A phenylalanine on a loop of the target, a DUF2147 domain-containing protein from Cytophagales, is the landmark of this site: both chains of the starting antibody Fv gather around it, beside a surface rich in charged side chains. The structures here are computed, and every shift in binding is a prediction, not a measurement.

Target: MKSKFAQISFAIFLYLGTSTTFAQNADAIVGKWYNTEKDAQVEILKEGGKYSGKIVWLAEPTENGKPKLDKNNSDKSKRTRPIMGMKLLNGFVYSDGTWEDGTIYDPKNGKTYSCIIKKKDDKTLEVRGYIGISFVGRTVEWTKVQ

Starting Fv, numbered sequentially along each chain: VH: QVQLQESGPGLVKPSETLSLTCTVSGFSITNSSLHWVRQAPGKGLEWLGVIARDGSTSYNTPFTSRLTISVDTSKNQFSLKLSSVTAADTAVYYCARFGGWALSHWGQGTLVTVSS VL: EIVLTQSPDFQSVTPKEKVTITCRASQSVGKFLHWYQQKPDQSPKLLIKHASELASGIPSRFSGSGSGTDFTLTINSLEAEDAATYYCQQTYTVPFTFGQGTKLEIK

The first variant changes heavy Trp101 to Asp in CDR-H3, where the indole lies against target Arg128. This is predicted to strengthen binding, and the variant becomes the incumbent. The aspartate forms a salt bridge with Arg128, the heavy Gly100 backbone shifts its hydrogen bond from that arginine to target Glu100, and light Lys49 bonds to target Thr98. The arginine probably prefers a countercharge to an aromatic face.

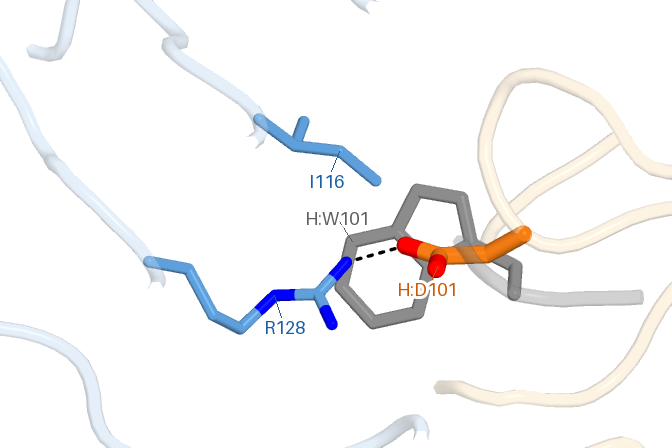
Heavy Trp101 to Asp, with the old side chain gray, the new one orange, and target Ile116 and Arg128 blue. Each close-up shows one of several predicted models, with close polar atoms joined by dashes; the text follows the consensus of the predictions, so the two can differ.

Heavy Ser32 to Met replaces a CDR-H1 hydroxyl that hydrogen-bonds to target Asp101. Binding is predicted to weaken sharply. The methionine finds no stable partner, and despite new contacts elsewhere, heavy Asn31 and Ser33 lose touch with target Asp101 and Phe135, respectively. The longer side chain may displace the loop.

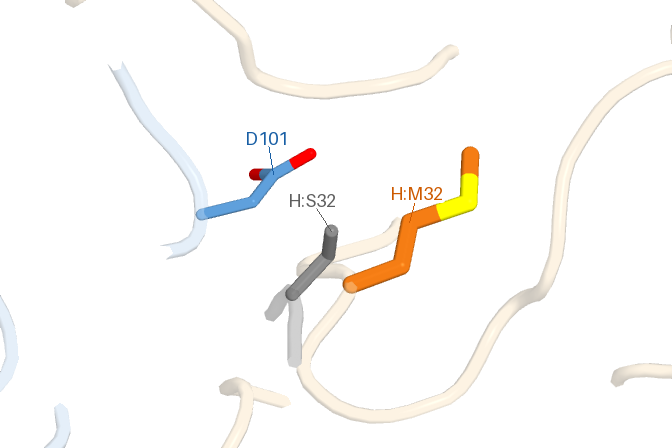
Heavy Ser32 to Met beside target Asp101.

In CDR-L2, light Ala55 to Met extends a side chain that only grazes target Asp96. The substitution is predicted to strengthen binding and is kept. Methionine rests against Asp96, light Ser56 gains a hydrogen bond to the same residue, and light His50 meets target Lys118. The extra reach seems to seat this loop more snugly.

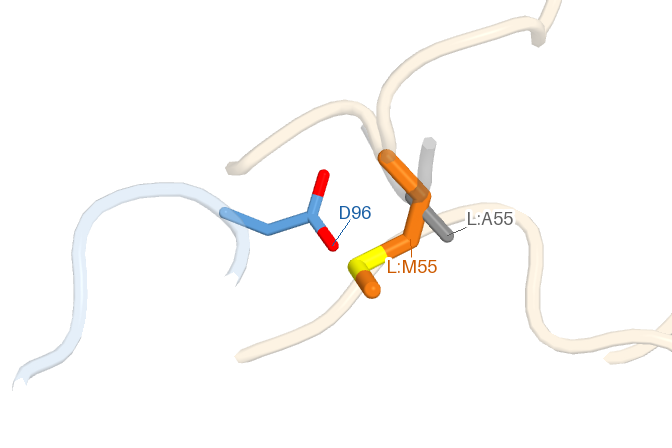
Light Ala55 to Met beside target Asp96.

Heavy Ser32 to Tyr comes together with heavy Phe98 to Leu; the serine bonds to target Asp101, and the CDR-H3 ring leans on target Phe135. The pair is predicted to weaken binding greatly, and no reliable complex emerges. Crowding at 32 or lost aromatic packing at 98 could each be responsible.

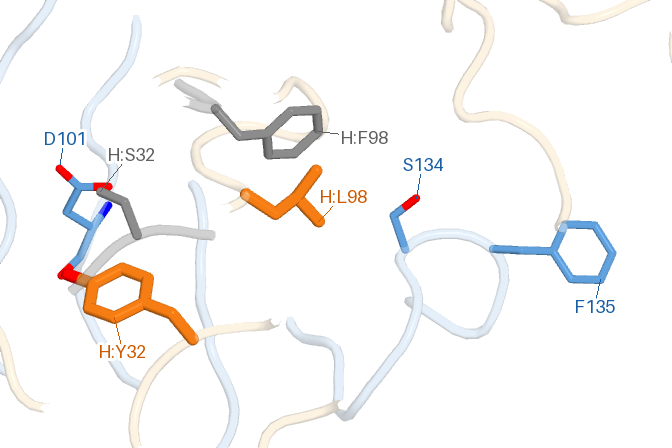
Heavy Phe98 to Leu and Ser32 to Tyr, with target Asp101, Ser134 and Phe135.

Heavy Asn31 to Ser and heavy Ser32 to Thr alter neighbours that meet target Asp101, the first by packing and the second by a hydrogen bond. Together they are predicted to strengthen binding, and both join the incumbent. Ser31 now both touches and hydrogen-bonds to the aspartate, while Thr32 hardly reaches it. The loop may sit more comfortably, though this variant cannot apportion the credit.

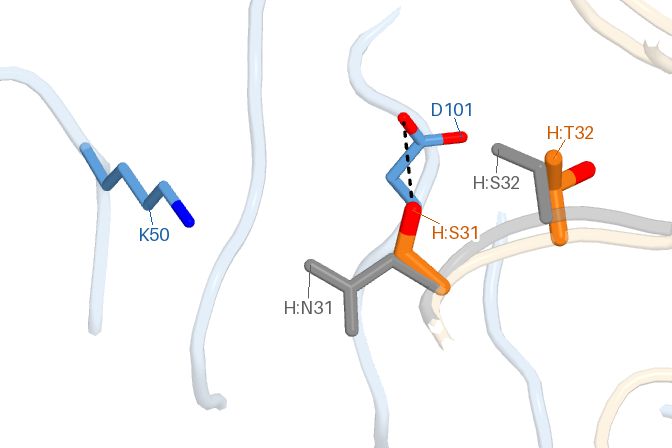
Heavy Asn31 to Ser and Ser32 to Thr, with target Lys50 and Asp101.

Heavy Thr32 to Asp puts a carboxylate where the threonine skims target Asp101. Predicted binding weakens severely, and the Fv can no longer be placed with confidence. Repulsion between the acids is the likely cause.

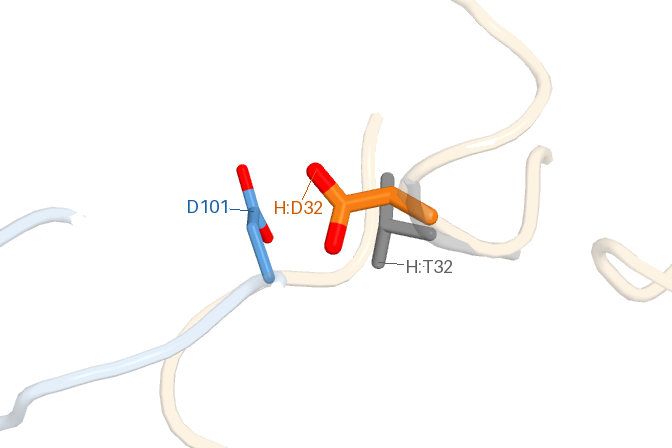
Heavy Thr32 to Asp, laid onto the earlier design's pose, beside target Asp101.

Light Tyr92 to Thr replaces a CDR-L3 ring that sits against target Val136. Binding is predicted to stay about level, so the incumbent stands. Threonine only brushes the valine, suggesting that this packing contributes little.

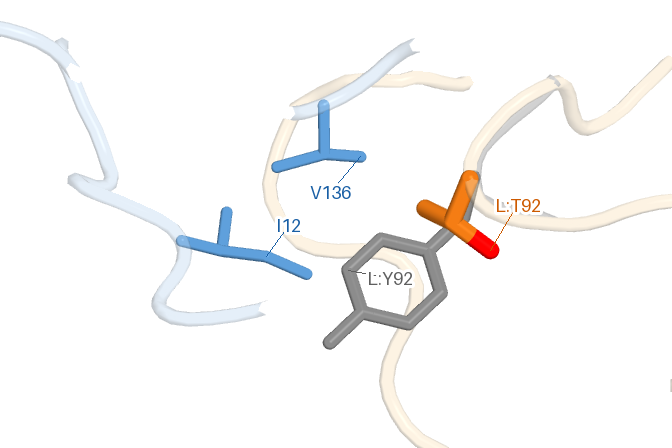
Light Tyr92 to Thr, with the old binder laid onto the new pose, near target Ile12 and Val136.

In CDR-H2, heavy Arg53 to Ser is paired with heavy Ser58 to Ile. The arginine hydrogen-bonds to the backbone of target Asp101 and Gly102, and Ser58 lies against target Ile133. The combination is predicted to weaken binding markedly, leaving no dependable model of the complex. The cause could be the missing backbone bonds, a branched side chain crowding Ile133, or both.

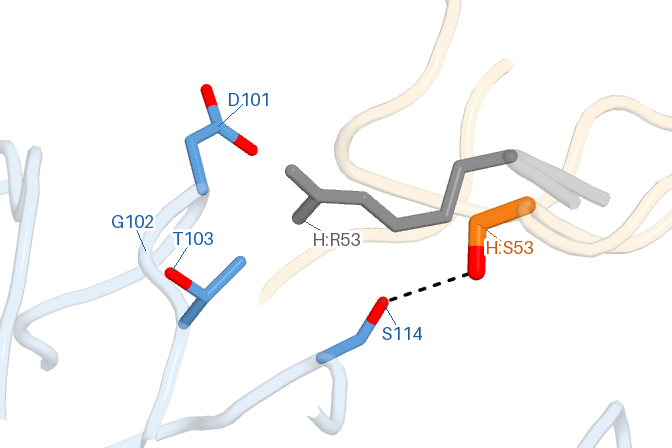
Heavy Arg53 to Ser, with target Asp101, Gly102, Thr103 and Ser114.

Heavy Ser31 to Asn restores the original residue where the serine touches and hydrogen-bonds to target Asp101. Predicted binding scarcely moves, and Ser31 stays. Asparagine keeps the packing without the bond. The earlier gain in this loop therefore probably owes more to heavy Thr32, although its sparse contact does not explain why.

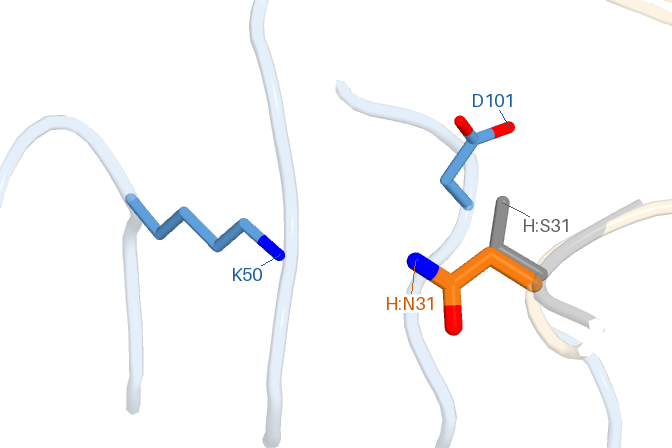
Heavy Ser31 to Asn, with target Lys50 and Asp101.

Heavy Phe98 to Val changes the ring that meets target Phe135, this time on its own. The substitution is predicted to weaken binding greatly, and the arrangement of the complex becomes uncertain. Valine is probably too short to stand in for the aromatic contact, and the loss of this ring may also have hurt the variant that carried leucine here.

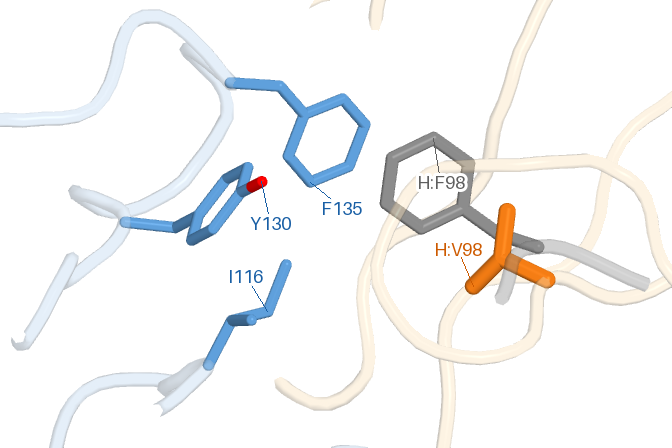
Heavy Phe98 to Val, with target Ile116, Tyr130 and Phe135.

The next variant combines heavy Arg53 to Tyr with light Lys49 to Tyr. The arginine bonds to the target backbone at Asp101 and Gly102. The lysine, a framework residue, rests on target Asp96 and hydrogen-bonds to target Thr98 and the backbone of Ser95 and Asp96. Binding is predicted to weaken steeply, with no trustworthy placement of the Fv. Rigid rings may be unable to reproduce the bonds of these flexible, positive side chains, but neither substitution can be singled out.

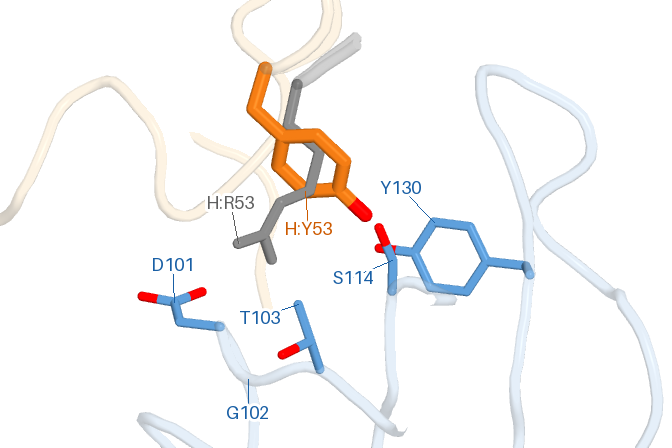
Heavy Arg53 to Tyr, laid onto the earlier design's pose, with target Asp101, Gly102, Thr103, Ser114 and Tyr130.

Heavy Ser56 to Asn lengthens a CDR-H2 side chain in glancing contact with target Gly132 and Ile133. It is predicted to leave binding essentially unchanged and is not kept. Asparagine settles against Ile133, while hydrogen bonds disappear between heavy Ser31 and target Asp101 and between light His50 and target Lys118. The gain and the losses may cancel.

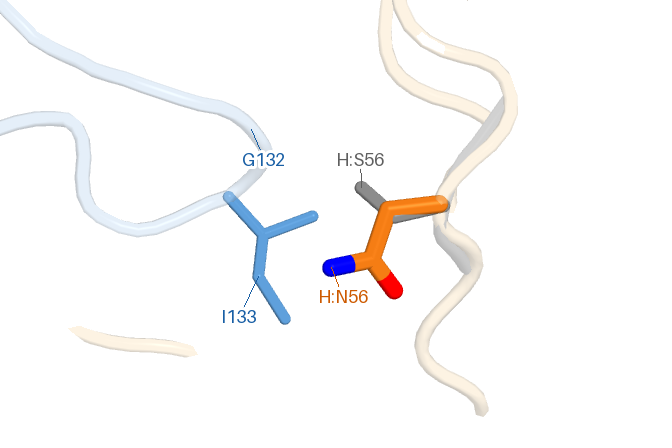
Heavy Ser56 to Asn beside target Gly132 and Ile133.

In the same loop, heavy Asp54 to Val puts a hydrophobic side chain in place of an acid that just reaches target Ile131 and Gly132. This is predicted to weaken binding. Valine makes only faint contact with Gly132, a difference too small to explain the result. The aspartate may help shape the turn or keep it solvated.

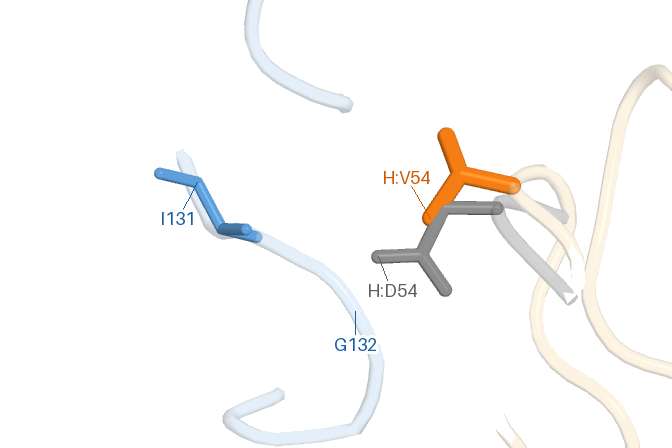
Heavy Asp54 to Val beside target Ile131 and Gly132.

Light Thr91 to Asp introduces a charge in CDR-L3, where the threonine lightly touches target Phe135. Binding is predicted to weaken substantially. The new aspartate has no lasting partner on the target, and the heavy chain's contacts rearrange. Heavy Asp101 trades its salt bridge with target Arg128 for contact with target Thr98, heavy Ser31 and Gly100 lose their hydrogen bonds, and heavy Gly99 gains a backbone bond to target Asp101. An unpaired charge near the hydrophobic patch probably disturbs the neighbouring CDR-H3.

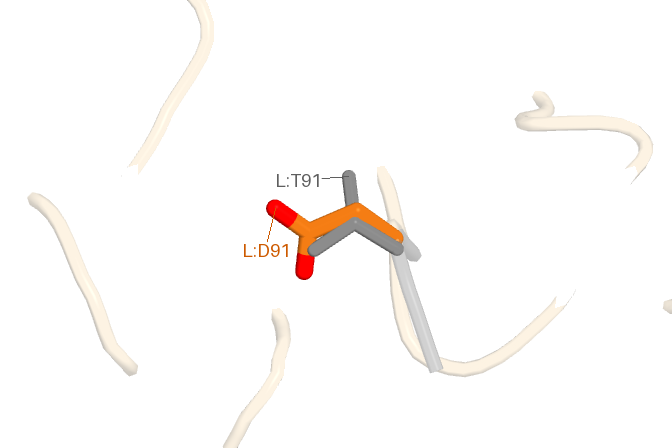
Light Thr91 to Asp, with no target residue close enough to be drawn.

Heavy Arg97 to Asn changes the CDR-H3 residue that forms salt bridges with target Glu100 and Asp101. The variant is predicted to weaken binding drastically, and it yields no convincing bound structure. A short, neutral amide presumably can neither span the two acids nor offset their charge.

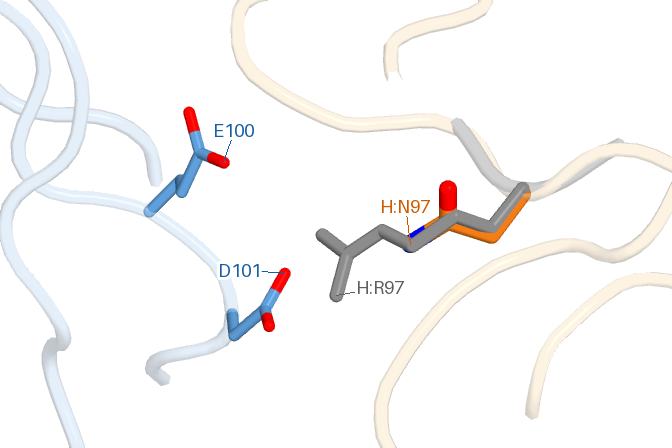
Heavy Arg97 to Asn, laid onto the earlier design's pose, with target Glu100 and Asp101.

Heavy Arg53 to Thr replaces, on its own, the side chain bonded to the backbone of target Asp101 and Gly102. Binding is predicted to hold roughly steady, and the incumbent remains. Threonine hydrogen-bonds to target Ser114 instead, which may compensate. The arginine thus appears replaceable, so the two paired variants at this position may have suffered from their other substitution, or because serine and tyrosine fit less well than threonine.

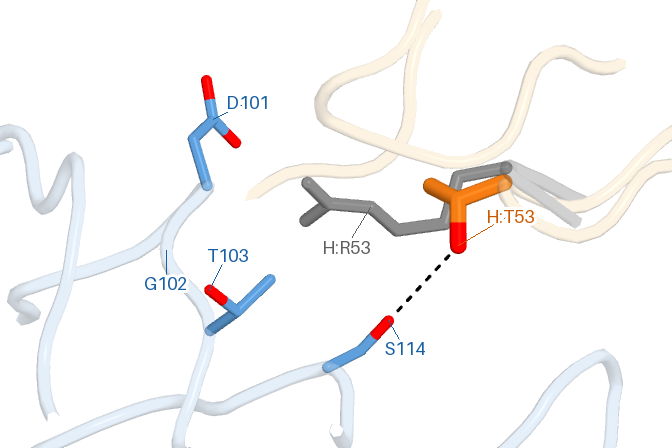
Heavy Arg53 to Thr, with target Asp101, Gly102, Thr103 and Ser114.

The best design carries heavy Asn31 to Ser, Ser32 to Thr and Trp101 to Asp, together with light Ala55 to Met. It is predicted to bind far more strongly than the starting Fv, through a confidently modelled interface.

Final Fv: VH: QVQLQESGPGLVKPSETLSLTCTVSGFSITSTSLHWVRQAPGKGLEWLGVIARDGSTSYNTPFTSRLTISVDTSKNQFSLKLSSVTAADTAVYYCARFGGDALSHWGQGTLVTVSS VL: EIVLTQSPDFQSVTPKEKVTITCRASQSVGKFLHWYQQKPDQSPKLLIKHASELMSGIPSRFSGSGSGTDFTLTINSLEAEDAATYYCQQTYTVPFTFGQGTKLEIK

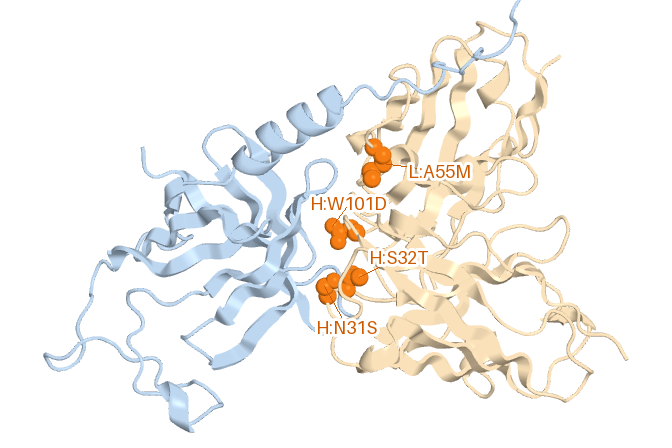
The whole final complex, with the target pale blue, the Fv pale orange, and the side chains that differ from the start as orange spheres.

Against this target, the predictions favor matched charges beside an aromatic cluster. They call for an acid at heavy 101 facing target Arg128 and an arginine at heavy 97 spanning target Glu100 and Asp101; light Glu53, never varied, adds a salt bridge with target Lys118. Target Phe135 is best met by a phenylalanine at heavy 98, with heavy Ser33 and light Phe96 alongside. Around target Asp96, the longer methionine is favored over alanine at light 55, with light Lys49 and Ser56 supplying hydrogen bonds. Heavy 32 does best with a small, uncharged side chain, threonine above all, while heavy 31, 53 and 56 and light 92 each tolerate at least one polar alternative. The predictions argue against a long or acidic residue at heavy 32, an acid at light 91, a small aliphatic at heavy 98, valine at heavy 54, and giving up the charge at heavy 97.